# Tuning a minibinder against a contractile injection system tube protein

The starting design is a 64-residue minibinder that rests a loop and its third helix against the strands and neighbouring loops of its target, a contractile injection system tube protein N-terminal domain-containing protein from a Planctomycetota bacterium.

Target sequence: MQENLNELVKAELTHLDTLETVTVDWNPNKYTVSKRRQLTAAGMRGASPAPCEEHFSTQLFLDSTRRAPQERNLRELAQKLEGWMDADSAAGLPPRIVFLWGPFRFAGYIEQLDEEWVRFDPDGTPVRGFIQLQMRG

Starting binder: MSKKEIIVEEITEEVLENHMGVFPDTMKELAKKYMDKYDYPYDDNDDDIKDIMNEVYDALLESQ

Backbone model:
Amino acid sequence: MQENLNELVKAELTHLDTLETVTVDWNPNKYTVSKRRQLTAAGMRGASPAPCEEHFSTQLFLDSTRRAPQERNLRELAQKLEGWMDADSAAGLPPRIVFLWGPFRFAGYIEQLDEEWVRFDPDGTPVRGFIQLQMRG
Amino acid sequence: MSKKEIIVEEITEEVLENHMGVFPDTMKELAKKYMDKYDYPYDDNDDDIKDIMNEVYDALLESQ
Repeated sequence: MQENLNELVKAELTHLDTLETVTVDWNPNKYTVSKRRQLTAAGMRGASPAPCEEHFSTQLFLDSTRRAPQERNLRELAQKLEGWMDADSAAGLPPRIVFLWGPFRFAGYIEQLDEEWVRFDPDGTPVRGFIQLQMRG
Repeated sequence: MSKKEIIVEEITEEVLENHMGVFPDTMKELAKKYMDKYDYPYDDNDDDIKDIMNEVYDALLESQ
């Protein structure tokens, strides 16, 4: 939730069980929401509604060059996001994840993360990159 | 100013003036556009393009 009405609202990705949040370092150019229903003969007759699939995608820009040293290694952040794709042992399902940007909210599961790292410290630590995020509702 | 500095400055200004996001494909296309405008050559492995993109990212983040 944005508490300061005069500041730029930044996009966030939140783990709904732990409330751990990742905030982008620059807002995305766009996001894509798609919704698809595959009609069946039974669904067309109204006896058994066809399922509706919702998908969301965007890219997350991350930059740690101005962060504290212990937060500088973006590989650690990426590994955390990768862990959010795994089934929770207690429930046998992956955790619910929310993308929030201003009035827009999409809740679901992370389906795909593609990582591109474009700046590194001299020791090879990634400090700038993009994560292509795909989620299903 | 060097060609590189002019290219970085013009991309940075375009992004700020138009409130653009910084998706890699968008920034790569802007880099190529301005490199072509100023006859700044680049090769197939994109090293010069990536360098220009990172200088633009630095400038944008400093402007915040």

The binder's Val22, Pro24, Tyr57, Leu60 and Leu61 cover an aromatic patch formed by target Trp26, Phe61 and Phe130. Beside it, binder Asn54 and Asp58 meet target Arg119 and Arg128.

All structures and outcomes here are computed rather than measured. Each candidate makes replacements in the current lead, the best design so far, and they carry forward only if it becomes the new lead.

## 1. L61F+Q64G

Binder Leu61, in the third helix, touches target Phe61 and Asp63, and its backbone hydrogen-bonds to Arg66. The binder's terminal Gln64 lies against target Trp26. Is L61F+Q64G a predicted gain, loss or wash?

Result: A large loss.

No reliable bound arrangement emerges. The ring may be too bulky, or glycine may give up useful packing.

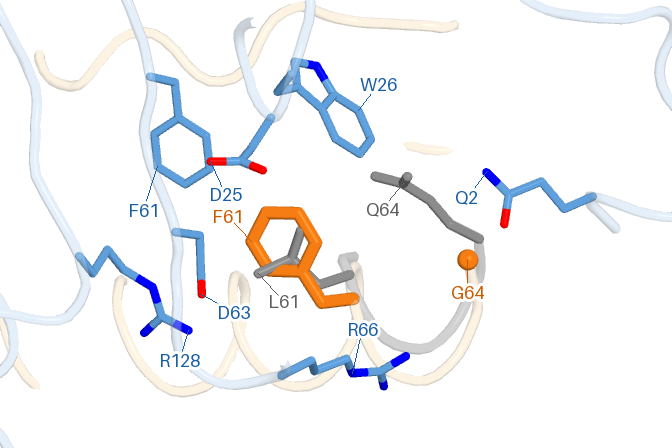
L61F+Q64G near target Trp26, Phe61 and Asp63, with old side chains gray, new ones orange and target residues blue. In every panel, a dashed line is a polar contact in that particular model; the discussion ignores those that don't recur across predictions.

## 2. P24L+E62K

Binder Pro24, in the second helix, rests on target Phe130, while binder Glu62 only grazes target Arg66. Is the binder predicted to bind better with P24L+E62K?

Result: No, far worse.

The binder cannot be placed with confidence. Losing proline's rigidity could be responsible, as could putting a positive charge near an arginine.

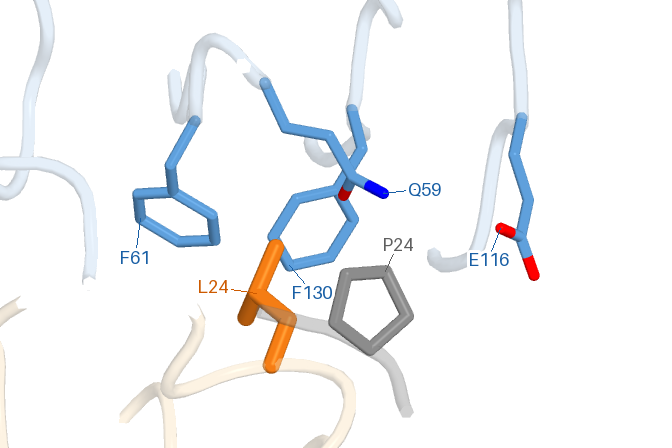
P24L laid onto the earlier design's pose, near target Glu116 and Phe130.

## 3. P24I+L60I

Isoleucine replaces both binder Pro24, on target Phe130, and binder Leu60, on target Trp26. Should P24I+L60I be considered a predicted gain-of-binding variant?

Result: No, it loses heavily.

The modelled complex is too uncertain to show contacts. Isoleucine branches close to the backbone, which may sit poorly at either helical position.

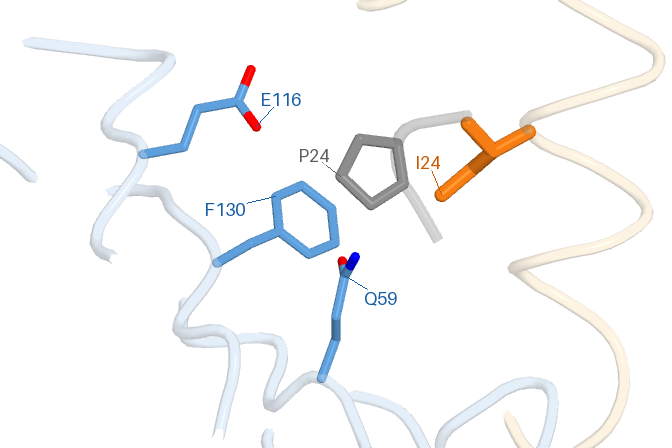
P24I laid onto the earlier design's pose, near target Gln59, Glu116 and Phe130.

## 4. G21D+V22I

In the binder's loop, Gly21 skims target Trp26, Asn27 and Asn29, and Val22 nestles against target Trp26, Phe61 and Phe130. Following G21D+V22I, how does predicted binding compare with the current lead's?

Result: It is far better, and this candidate becomes the lead.

Binder Asp21 meets target Asn29, and Ile22 keeps valine's aromatic partners, perhaps filling the space better with its extra carbon. Binder Pro24 also reaches target Glu116, while binder Phe23 leaves target Asn29 and Lys30. This pair alone cannot show which replacement matters.

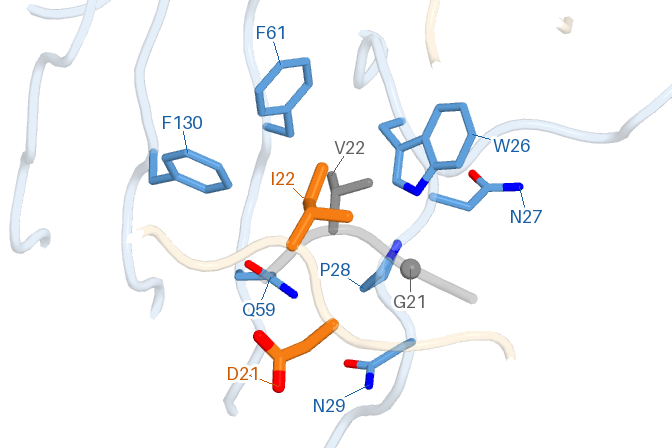
G21D+V22I beside target Trp26, Asn29, Phe61 and Phe130.

## 5. N54Q

Asn54, in the binder's third helix, hydrogen-bonds to target Arg128 and the Val118 backbone, and leans on Arg119. Does N54Q compute as a gain, loss or wash?

Result: A wash, so Asn54 stays.

The longer amide keeps the side-chain hydrogen bonds, which probably explains the tolerance. Its backbone bond to target Arg128 disappears, as does binder Asp21's contact with target Asn29.

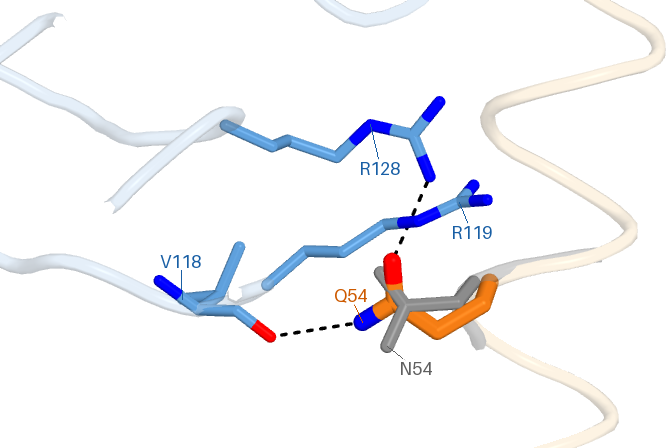
N54Q beside target Val118, Arg119 and Arg128.

## 6. F23M+L60V

The binder's loop residue Phe23 now lies against target Gln59 and Phe130, and its Leu60 against target Trp26. Is binding expected to improve with F23M+L60V?

Result: No, it gets worse.

Both new side chains keep those partners. Elsewhere, binder Pro24 and Gln64 gain contacts, but Asp21 leaves target Asn29 and binder Asn54 loses backbone-mediated hydrogen bonds with target Val118 and Arg128. Either replacement might shift how the binder sits.

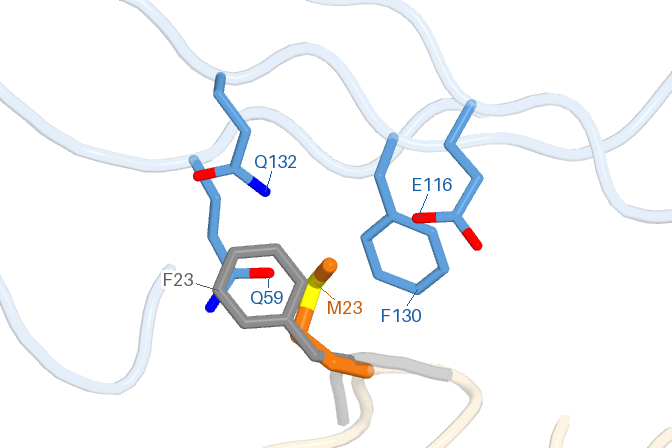
F23M beside target Gln59 and Phe130.

## 7. P24H+Q64K

Binder Pro24 sits against target Glu116 and Phe130. Binder Gln64 touches target Trp26 and, in the current lead, hydrogen-bonds to target Lys10. Does P24H+Q64K count as a predicted gain of binding?

Result: No, it is a large loss.

There is no dependable placement to inspect. Histidine may not fit proline's niche, and the new lysine could repel target Lys10.

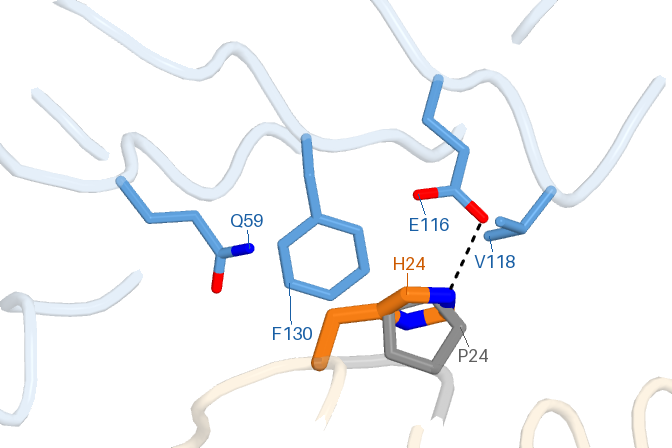
P24H near target Glu116, Val118 and Phe130.

## 8. D21G+D43E

Binder Asp21, which touches target Asn29, returns to glycine. Binder Asp43, a loop residue without a consistent target partner, becomes glutamate. How does D21G+D43E compare with the current lead?

Result: It is predicted to bind comparably, and the lead is unchanged.

Gly21 only brushes target Asn29. Unless D43E masks a cost, the aspartate is dispensable here, which points to V22I as the main source of candidate 4's gain.

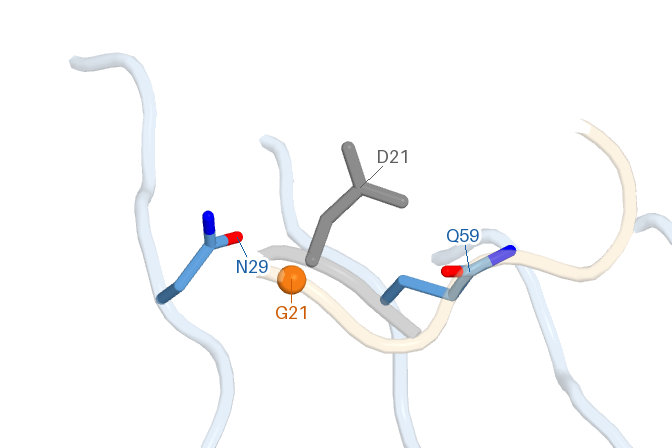
D21G beside target Asn29 and Gln59.

## 9. I22L

Binder Ile22 contacts target Trp26, Phe61 and Phe130, and leucine offers the same atoms, branched differently. What is the prediction for I22L: gain, loss or wash?

Result: A loss.

Leu22 touches the same rings and binder Pro24 reaches target Val118, but binder Asn54 loses its backbone-mediated bonds with target Val118 and Arg128. Side-chain shape here seems to affect the fit across the interface.

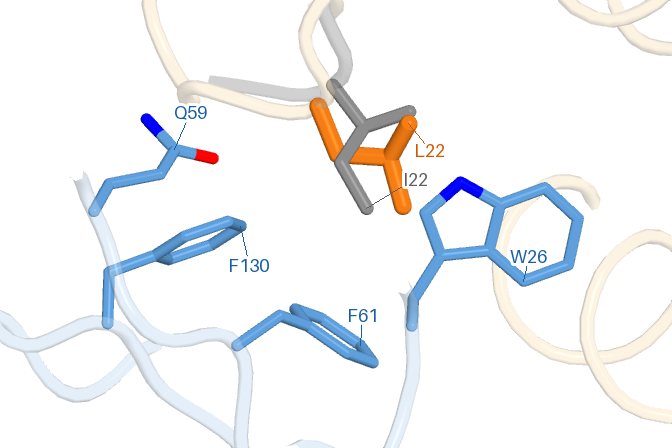
I22L among target Trp26, Phe61 and Phe130.

## 10. F23N

Binder Phe23 lays its ring against target Gln59 and Phe130, whereas asparagine is smaller and polar. Is the binder modelled to bind better with F23N?

Result: Yes, better, and it becomes the current lead.

Asn23 hardly reaches either residue, but binder Asp21 gains a hydrogen bond to target Gln59, and binder Pro24 meets target Val118. Removing the ring may let its neighbours settle closer.

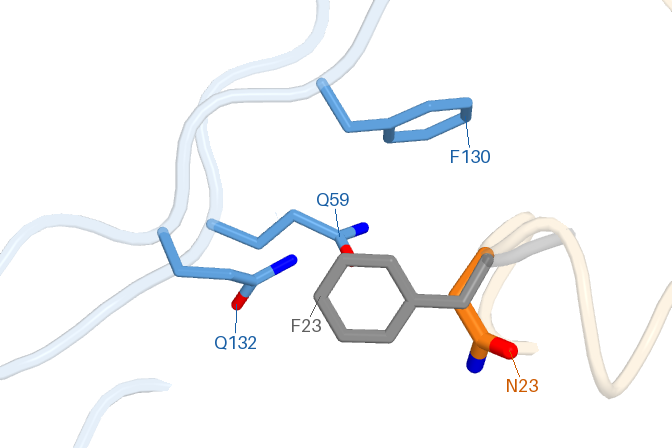
F23N beside target Gln59, Phe130 and Gln132.

## 11. L61F

Binder Leu61 now fits against target Asp25, Phe61 and Asp63. Should L61F on its own be considered a predicted gain-of-binding variant?

Result: No, it loses by a wide margin.

As in candidate 1, no convincing complex forms. This replacement is enough to do the damage without Q64G, probably because a broad, rigid ring cannot fit where leucine does.

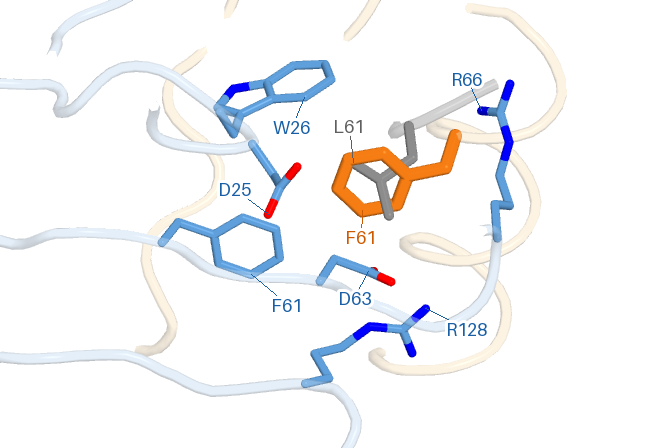
The binder's L61F near target Asp25, Phe61 and Asp63.

## 12. Y57F

Tyr57, in the binder's third helix, presses against target Phe61, Arg128 and Phe130. Following Y57F, which removes only the hydroxyl, how does the binder compare with the current lead?

Result: It is predicted to bind far worse.

The ring keeps its partners, though binder Asp21 loses its bond to target Gln59 and binder Pro24 leaves target Val118. The hydroxyl's bulk or polarity may matter, but the local contacts do not explain so large a drop.

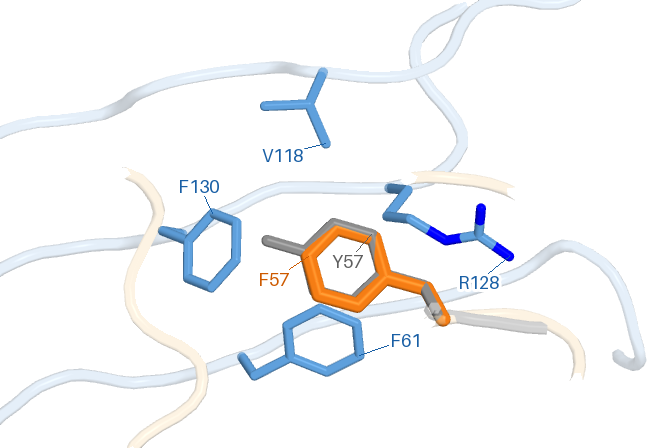
Y57F among target Phe61, Arg128 and Phe130.

## 13. D58E

Next along the helix, binder Asp58 forms salt bridges with target Arg119 and Arg128. Is lengthening it with D58E a computed gain, loss or wash?

Result: A large loss.

Glu58 pairs only with target Arg119, and binder Asp21 loses its bond to target Gln59. The charge is unchanged, so aspartate's shorter reach appears to be what positions it between the arginines.

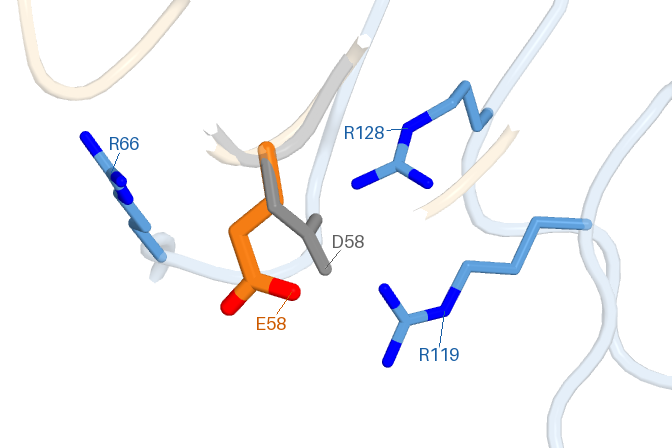
D58E beside target Arg66, Arg119 and Arg128.

## 14. N23Q+D58W

Binder Asn23 makes only glancing contact with target Gln59 and Phe130, while binder Asp58 bridges target Arg119 and Arg128. Does predicted binding improve with N23Q+D58W?

Result: No, it is far worse.

The binder's position becomes uncertain. Tryptophan cannot form salt bridges, making it a plausible cause, although N23Q may contribute.

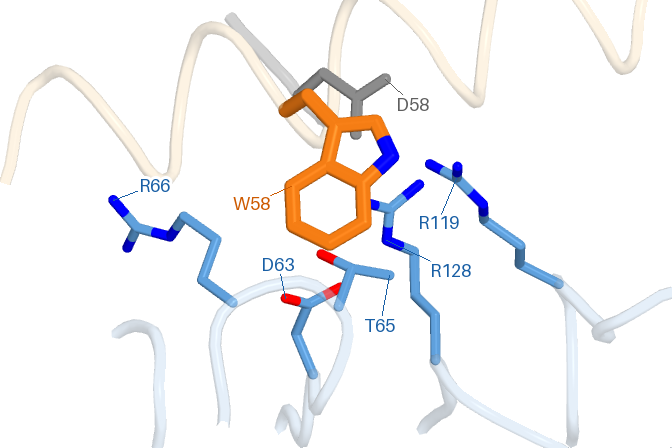
D58W laid onto the earlier design's pose, near target Arg66, Arg119 and Arg128.

## 15. D21P+L60R

Binder Asp21 touches target Asn29 and hydrogen-bonds to Gln59, while binder Leu60 covers target Trp26. Is D21P+L60R expected to be a gain-of-binding variant?

Result: No, it loses a great deal.

Pro21 scarcely meets target Asn29, although the backbones of binder Met20 and Ile22 now bond to it. Arg60 still touches target Trp26, but binder Leu16 leaves that ring and binder Leu61 leaves target Asp25. Proline may reshape the loop, or arginine's charge may disturb the hydrophobic cluster.

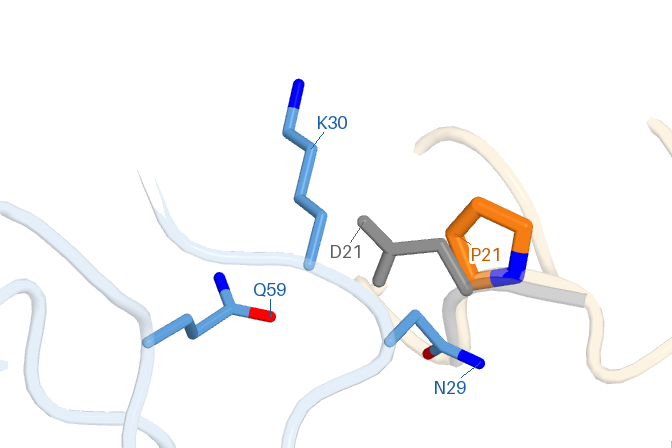
D21P beside target Asn29, Lys30 and Gln59.

## 16. I22Y

Binder Ile22 sits among target Trp26, Phe61 and Phe130. Following I22Y, which adds another aromatic ring, how does modelled binding compare with the current lead's?

Result: It is far worse.

Tyr22 keeps those partners, reaches target Asn29 and hydrogen-bonds to the backbone of target Asn27. Binder Met20 also bonds to target Asn29, while binder Asp21 loses its bond to target Gln59. Despite the added contacts, the larger ring may push the loop out of position.

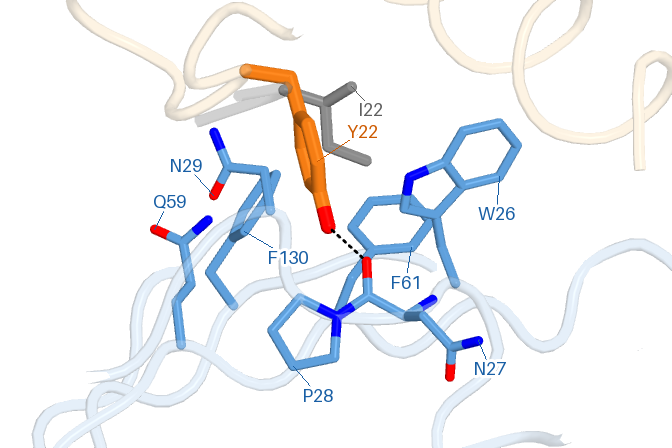
I22Y among target Trp26, Asn27, Asn29, Phe61 and Phe130.

## 17. P24K

Binder Pro24 tucks against target Glu116, Val118 and Phe130, so lysine would put a positive charge near an acid. Is P24K a predicted gain, loss or wash?

Result: A large loss.

Lys24 forms a salt bridge with target Glu116 and a backbone hydrogen bond to Gln59, but leaves Val118. Binder Asp21 and Leu61 also lose contacts. Proline's compact shape and constrained backbone likely matter more than the charge pair, consistent with the other losses involving this position.

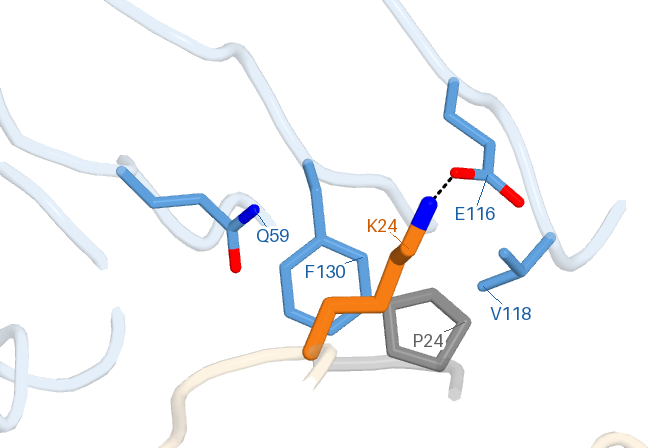
P24K beside target Gln59, Glu116, Val118 and Phe130.

## 18. N23G+Y57W

Binder Asn23 lightly brushes target Gln59 and Phe130, and binder Tyr57 lies against target Phe61, Arg128 and Phe130. Is the binder predicted to bind better with N23G+Y57W?

Result: Yes, better, and it takes the lead.

Trp57 keeps tyrosine's partners and adds target Val118. Gly23 stays at the fringe, and binder Asp21 stops packing against target Asn29. The broader ring may cover the strands more fully, or glycine may relax the loop, but neither replacement is tested alone.

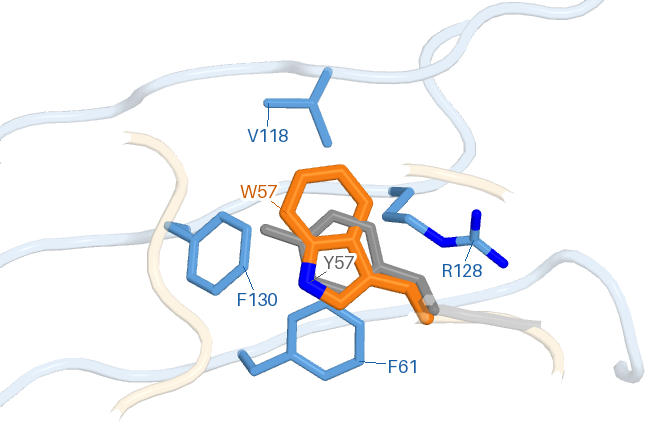
Y57W among target Phe61, Val118, Arg128 and Phe130.

## What this target wants from a binder

The best design overall is candidate 18, carrying G21D+V22I+F23G+Y57W relative to the start. It is predicted to bind far better than the starting design, with a confidently modelled interface.

Final binder: MSKKEIIVEEITEEVLENHMDIGPDTMKELAKKYMDKYDYPYDDNDDDIKDIMNEVWDALLESQ

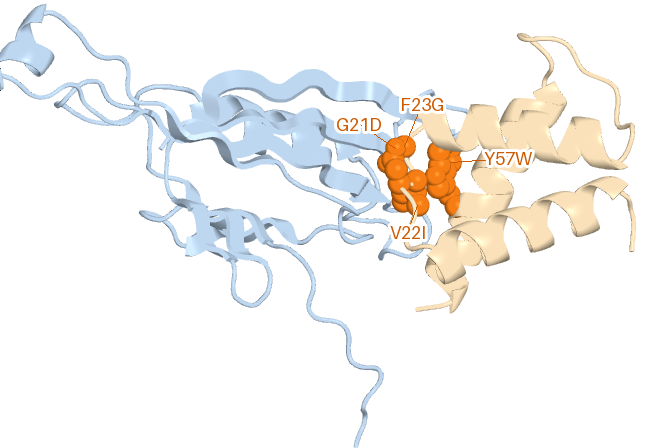
The final complex, with the target pale blue, the binder pale orange and side chains that differ from the start as orange spheres.

The predictions favor closely fitted hydrophobic cover for target Trp26, Phe61 and Phe130. On the binder, that means isoleucine at 22, proline at 24 and leucines at 60 and 61, with Leu16 and Gln64 also lining target Trp26. Binder position 57 suits a large aromatic with a polar group: tyrosine or, alongside Gly23, tryptophan. Position 23 does better with a small residue that makes little contact.

At target Arg119 and Arg128, the predictions favor a short acid, binder Asp58, supported by an amide at 54, either asparagine or glutamine. Binder Asp21 offers a hydrogen bond to target Gln59, although glycine does about as well there in an earlier lead.

The replacements they most clearly disfavor are leucine or tyrosine at 22, lysine at 24, phenylalanine at 57 or 61, and glutamate at 58. Other changes to Pro24, and those to Leu60 and Gln64, also lose, though only paired replacements test them. On this surface, predicted binding seems to depend on precise shape, and neither similar chemistry nor an added contact guarantees a good fit.